Biochemist: The target is a beta-hydroxyacyl-ACP dehydratase, an enzyme of fatty acid synthesis, or possibly one domain of it. The site spans a helix and nearby loops, and the binder is a nanobody.

Target sequence: MEFTIAHDHPCLPGHFPGRPLVPGVVILERVVEAAEAAGAAPGTCWQWPQVKFLQPLLPGQTARIELDRDGRRWRFRVLHDGTPLASGELKAGGT

Starting nanobody: QVQLQESGGGLVQAGGSLRLSCAASEHISSFYLMGWFRQAPGKEREFVAAIYVKISLTYYADSVKGRFTISRDNAKRTQYLQMSSLKPEDTAVYYCAATSLGSDYRPGGDYQYWGQGTQVTVSS

Structural biologist: Every structure and binding effect here is computed, not measured. Numbering is sequential along each chain, with no antibody scheme. Initially, the nanobody's CDR2 lies against the target's helix, from Val25 to Glu36, and the loop around Trp46. CDR1 reaches the target's Glu29, and CDR3 its Cys11.

Biochemist: What are the nanobody mutations Ser56Val and Ser103Tyr likely to do to binding?

Structural biologist: Likely diminish it greatly. Ser56 in CDR2 hydrogen-bonds to the backbone of the target's Trp46, while Ser103 in CDR3 only grazes its Pro10 and Cys11. Valine lacks serine's hydroxyl, but the variant has no reliable pose, and either mutation could be responsible.

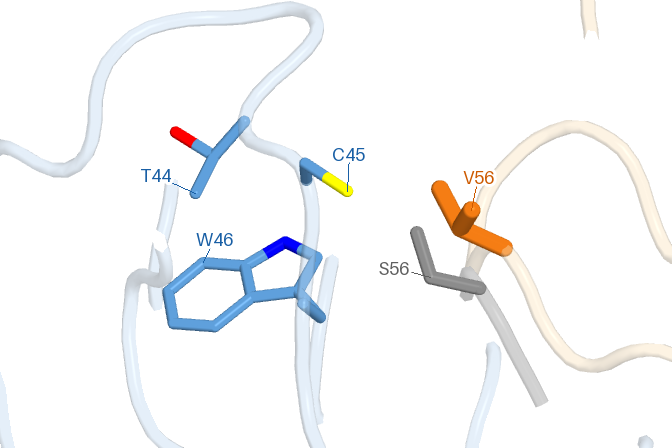
Ser56Val beside the target's Thr44, Cys45 and Trp46, with the old side chain gray, the new one orange and target residues blue. Here and below, any dashes link polar atoms that lie close in one sampled model; a bond that most other predictions lack is treated as absent in the text.

Biochemist: Suppose we introduce Tyr32His. What happens?

Structural biologist: Predicted binding increases. This CDR1 position keeps its hydrogen bond to the target's Glu29 but stops packing against it, while the nanobody's Tyr105 gains contact with the target's Val26. The smaller ring may let the loops settle better. This becomes the parent sequence, the one we build on and compare against.

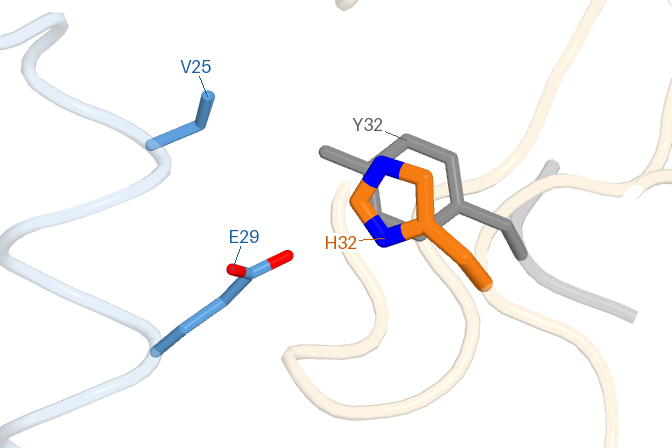
Tyr32His with the target's Val25 and Glu29.

Biochemist: Do Tyr52Phe and Ile55Val together leave binding intact?

Structural biologist: Yes, and they're predicted to improve it. In CDR2, Phe52 still rests on the target's Val25. Val55 gives up Val25 and Val32 but keeps Leu28, Glu29 and Trp48, including a backbone hydrogen bond to Trp48. Elsewhere, His32 loses its bond to Glu29, Tyr105 now packs on that glutamate, and Ser103 settles on the target's Pro10. I can't divide the credit, and both mutations join the parent sequence.

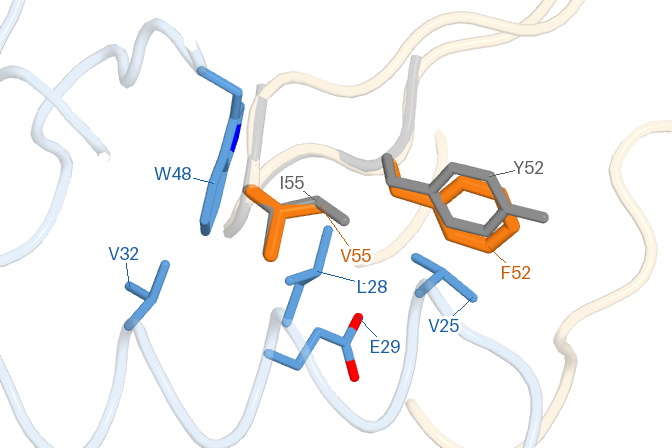
Tyr52Phe and Ile55Val with the target's Val25, Leu28, Glu29, Val32 and Trp48.

Biochemist: What should Val55Ile with Ser103Gly do?

Structural biologist: Likely weaken binding. Isoleucine regains the target's Val25 and Val32, but glycine, having no side chain, only brushes Pro10, and Tyr105 stops packing on Glu29. The CDR3 losses may outweigh the extra CDR2 contact.

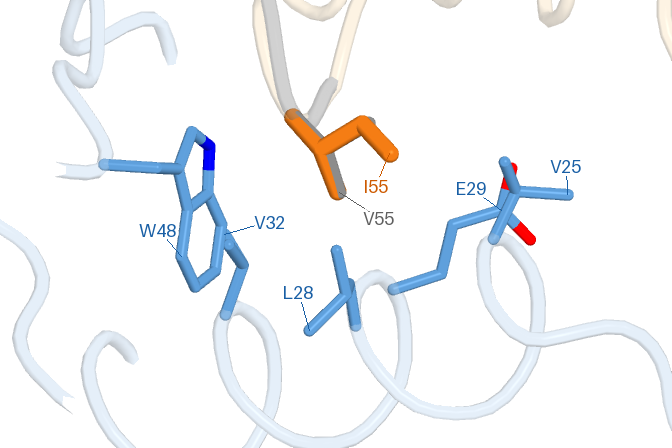
Val55Ile with the target's Val25, Leu28, Val32 and Trp48.

Biochemist: Say we introduce Ser103Tyr and Tyr105Asp. What happens?

Structural biologist: Predicted binding drops sharply. Tyr105 in CDR3 covers the target's Cys11, Val25, Val26 and Glu29, and hydrogen-bonds to Glu29. Aspartate trades all that for the target's His15 and Pro23, while Tyr103 stops packing on Pro10. A short acid seems ill suited to a greasy patch beside a glutamate, though this trial doesn't isolate it.

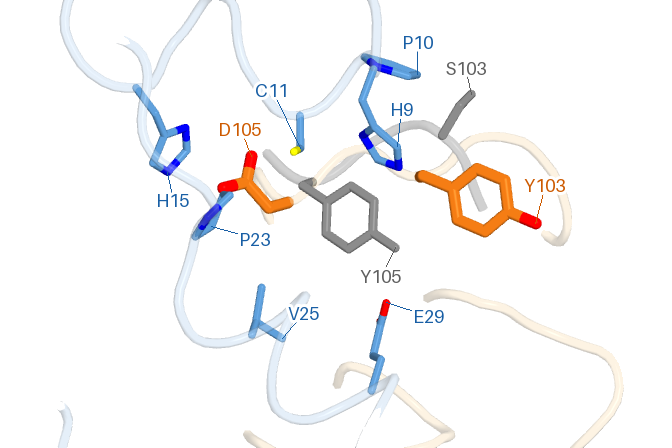
Ser103Tyr and Tyr105Asp with the target's Pro10, Cys11, His15, Pro23, Val25 and Glu29.

Biochemist: Does binding survive Phe52Ile with Val55Tyr?

Structural biologist: No, it's predicted to suffer badly. The ring on the target's Val25 disappears, and a bulky one replaces the valine against Leu28, Glu29 and Trp48. Crowding is plausible, but no dependable pose emerges to show it.

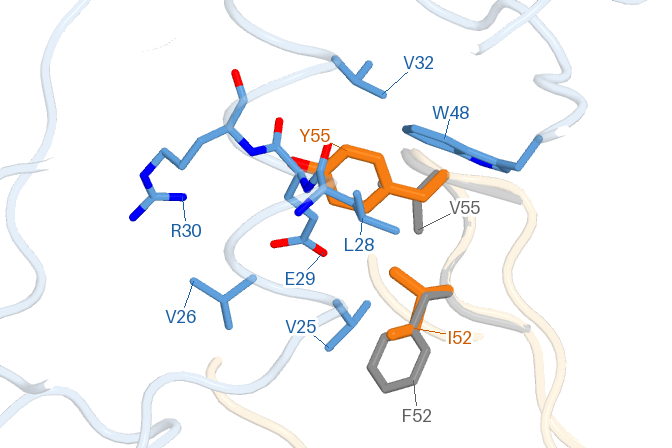
Phe52Ile and Val55Tyr, laid onto the parent sequence's pose, near the target's Val25, Leu28, Glu29 and Trp48.

Biochemist: What's Phe52His alone likely to do?

Structural biologist: Likely diminish binding. Histidine still touches the target's Val25, and Ser56 even gains Cys45, so lost contacts don't explain it. I infer that a polar ring is a poorer partner for valine's hydrocarbon side chain.

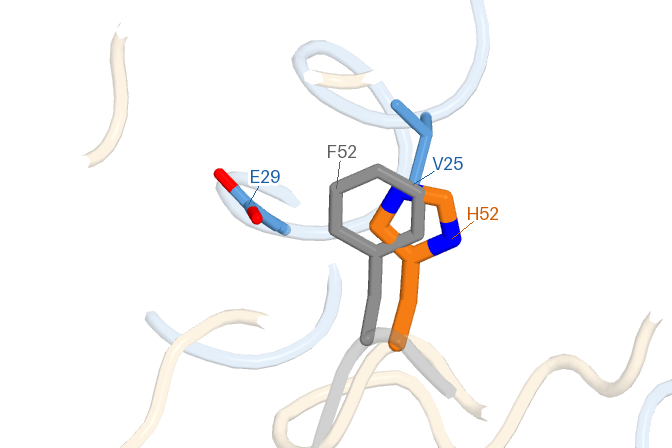
Phe52His with the target's Val25 and Glu29.

Biochemist: And if we introduce Lys54Tyr?

Structural biologist: Modelled binding decreases. Lys54 in CDR2 lies along the target's Val32 and Glu33 and forms a salt bridge with Glu36. Tyrosine touches more of the helix, but offers Glu36 only a neutral hydrogen bond, and neighbouring Val55 loses its packing on Leu28 and Trp48. Both changes probably cost something.

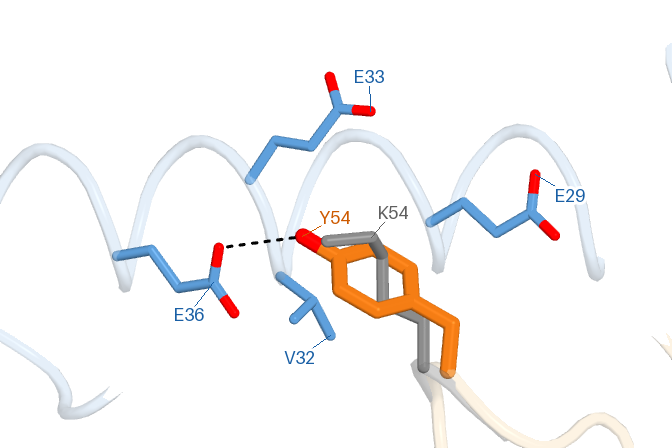
Lys54Tyr with the target's Glu29, Val32, Glu33 and Glu36.

Biochemist: Does Ser56Lys leave binding intact?

Structural biologist: No, the prediction is severe impairment, with no trustworthy pose. This mutation comes alone, so the position itself matters. A long, charged chain presumably can't reproduce serine's short hydrogen bond to the target's Trp46 backbone.

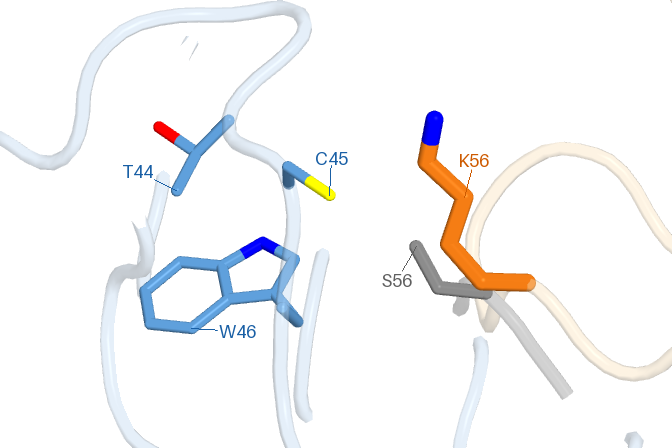
Ser56Lys with the target's Thr44, Cys45 and Trp46.

Biochemist: What would you expect from Lys54Arg with Val55Ile?

Structural biologist: Likely weaker binding. Arginine forms salt bridges with the target's Glu33 and Glu36 but leaves Val32. Ile55 reaches Val25 and Val32, yet both it and the nanobody's Leu57 stop packing on Trp48. An extra charge pair apparently doesn't make up for that, though either mutation could cause the loss.

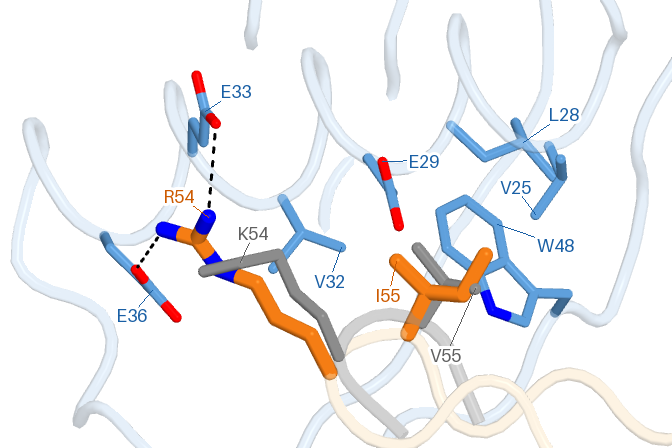
Lys54Arg and Val55Ile with the target's Val25, Val32, Glu33, Glu36 and Trp48.

Biochemist: Suppose we make Ser29Pro and Phe52Leu. What happens?

Structural biologist: Computed binding falls steeply. Ser29 in CDR1 only skims the target's Gly43, and proline makes no lasting contact. Leu52 stays on Val25, while Lys54 loses Glu33. These modest changes hardly explain the drop; proline may distort the loop, or leucine may fit less well than a flat ring.

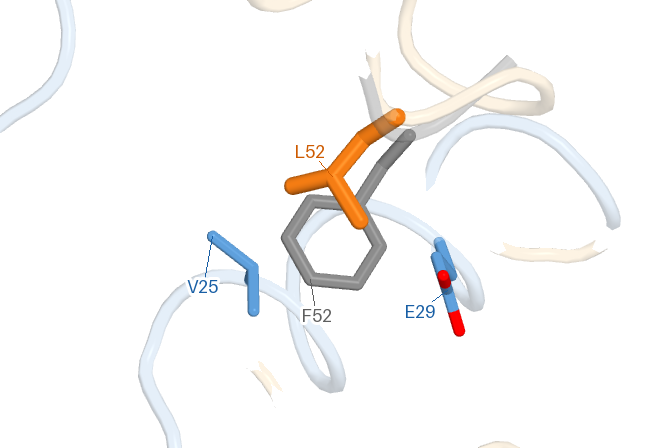
Phe52Leu with the target's Val25 and Glu29.

Biochemist: Do Ser29His and Ser103Phe preserve binding?

Structural biologist: Yes, it's predicted to be essentially untouched. His29 now packs against the target's Gly43, and Phe103 lies on Pro10 as serine does. Both positions seem to have room for a ring, but without a clear gain the parent sequence stays.

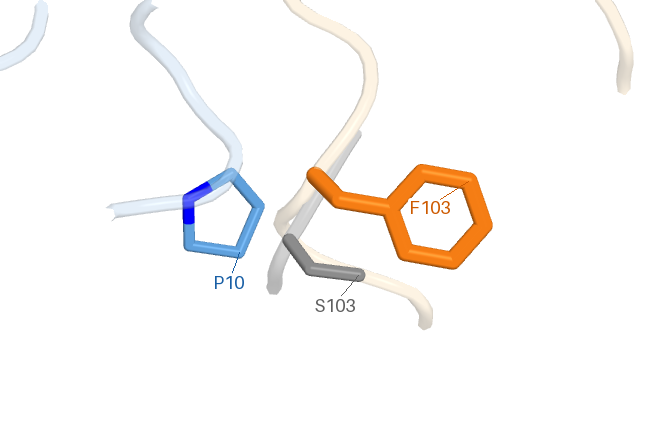
Ser103Phe with the target's Pro10.

Biochemist: What are Phe52Tyr and Tyr105Ser likely to do?

Structural biologist: Likely reduce binding. Tyr52 keeps the target's Val25, but Ser105 has no steady contact where tyrosine spans Cys11, Val25, Val26 and Glu29. Its hydroxyl probably can't reach far enough, although the restored Tyr52 may contribute too.

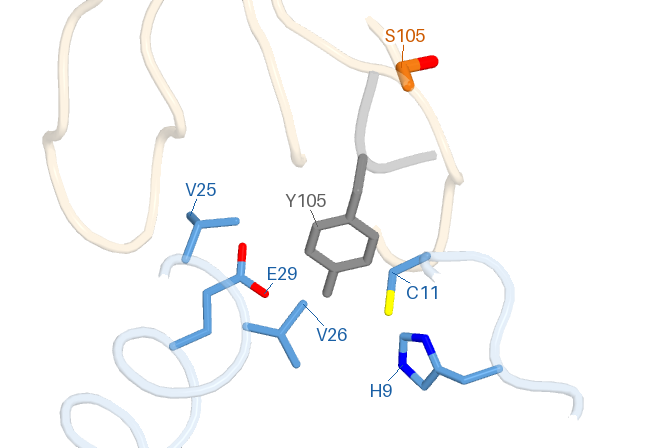
Tyr105Ser with the target's Cys11, Val25, Val26 and Glu29.

Biochemist: Say we introduce Lys54Gln and Tyr105Phe. What follows?

Structural biologist: Predicted binding decreases greatly. Glutamine hydrogen-bonds to the target's Glu33 but has no salt bridge to Glu36. Phe105 keeps Cys11 and Val26 while losing Val25 and, lacking a hydroxyl, the bond to Glu29. His32 bonds to Glu29 again, apparently too little to replace two polar anchors.

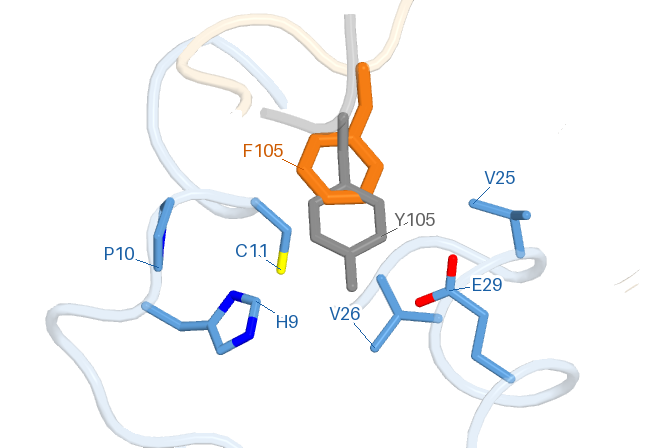
Tyr105Phe with the target's Cys11, Val25, Val26 and Glu29.

Biochemist: Does binding hold up with Ser56Leu and Leu57Met?

Structural biologist: No, it's predicted to be far weaker. Leu56 touches the target's Cys45 but loses Trp46, hydrogen bond included. Met57 keeps Trp48 and adds Leu28, and His32 regains Glu29. Given the Ser56Lys trial, I suspect position 56.

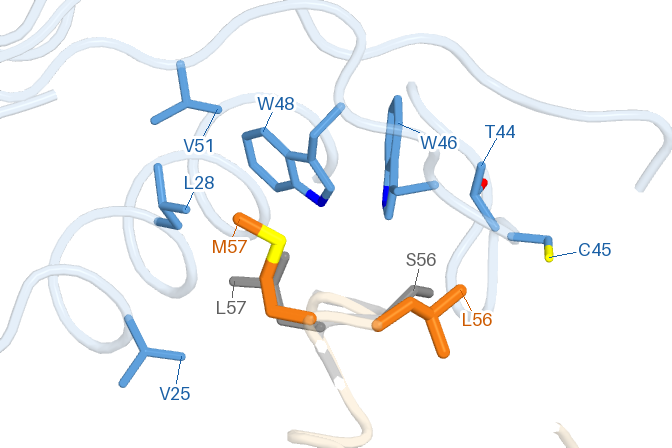
Ser56Leu and Leu57Met with the target's Leu28, Cys45, Trp46 and Trp48.

Biochemist: What's Tyr105Pro likely to do?

Structural biologist: Likely diminish binding. Proline keeps only the target's Cys11, giving up both valines and Glu29, and Ser103 comes off Pro10. As a single mutation, it supports the idea that tyrosine's reach and hydroxyl help seat CDR3.

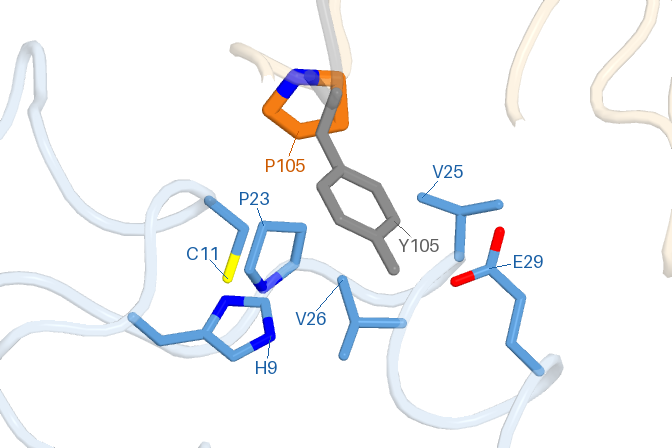
Tyr105Pro with the target's Cys11, Val25, Val26 and Glu29.

Biochemist: And if we introduce Ser56Trp?

Structural biologist: Modelled binding decreases. Tryptophan packs on the target's Cys45 and Trp46 without the backbone hydrogen bond. Ser103 loses Pro10, and Tyr105 gains His9 but loses Glu29, which His32 takes up. Tryptophan fares less badly than lysine, so bulk alone can't explain this position; the missing serine hydroxyl is the common thread.

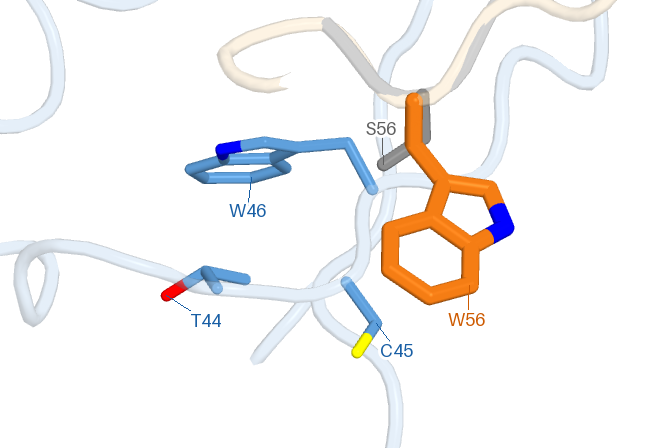
Ser56Trp with the target's Thr44, Cys45 and Trp46.

Biochemist: Which design comes out best overall?

Structural biologist: The one carrying Tyr32His, Tyr52Phe and Ile55Val. It's predicted to bind far better than the start, with a confidently modelled interface.

Final nanobody: QVQLQESGGGLVQAGGSLRLSCAASEHISSFHLMGWFRQAPGKEREFVAAIFVKVSLTYYADSVKGRFTISRDNAKRTQYLQMSSLKPEDTAVYYCAATSLGSDYRPGGDYQYWGQGTQVTVSS

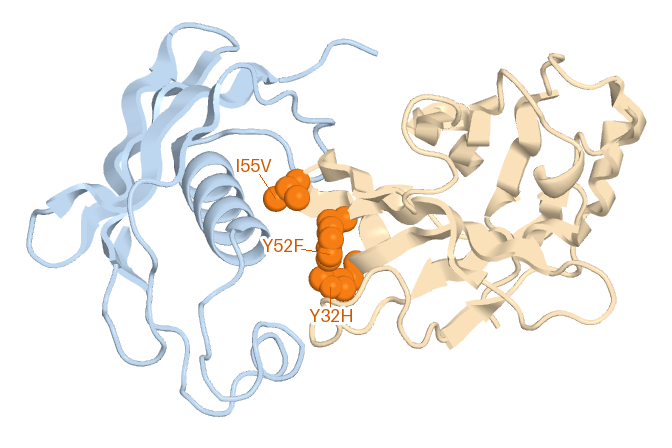
The final complex, with the target pale blue, the nanobody pale orange and side chains that differ from the start as orange spheres.

Biochemist: So what does this target want from a binder?

Structural biologist: The predictions favor an interface carried by CDR2 and Tyr105. In CDR2, that means a nonpolar ring at 52 on the target's Val25, lysine at 54 pairing with Glu36, and serine at 56 bonding to the Trp46 backbone. A compact Val55 and Leu57 pack on the target's Trp48, though valine's advantage is never isolated. Tyr105 supplies both a ring for the target's Cys11, Val25 and Val26 and a hydroxyl for Glu29.

Histidine is favored over tyrosine at 32, perhaps indirectly, since its hydrogen bond doesn't persist. The framework's Arg72 and Asn74 contact the target's Cys45 and Gly43 but go untested, while binder positions 29 and 103 tolerate some change.

The predictions argue against replacing Ser56 or Tyr105, putting a polar ring at 52, removing the charge at 54, or adding contacts at the expense of packing on the target's Trp48.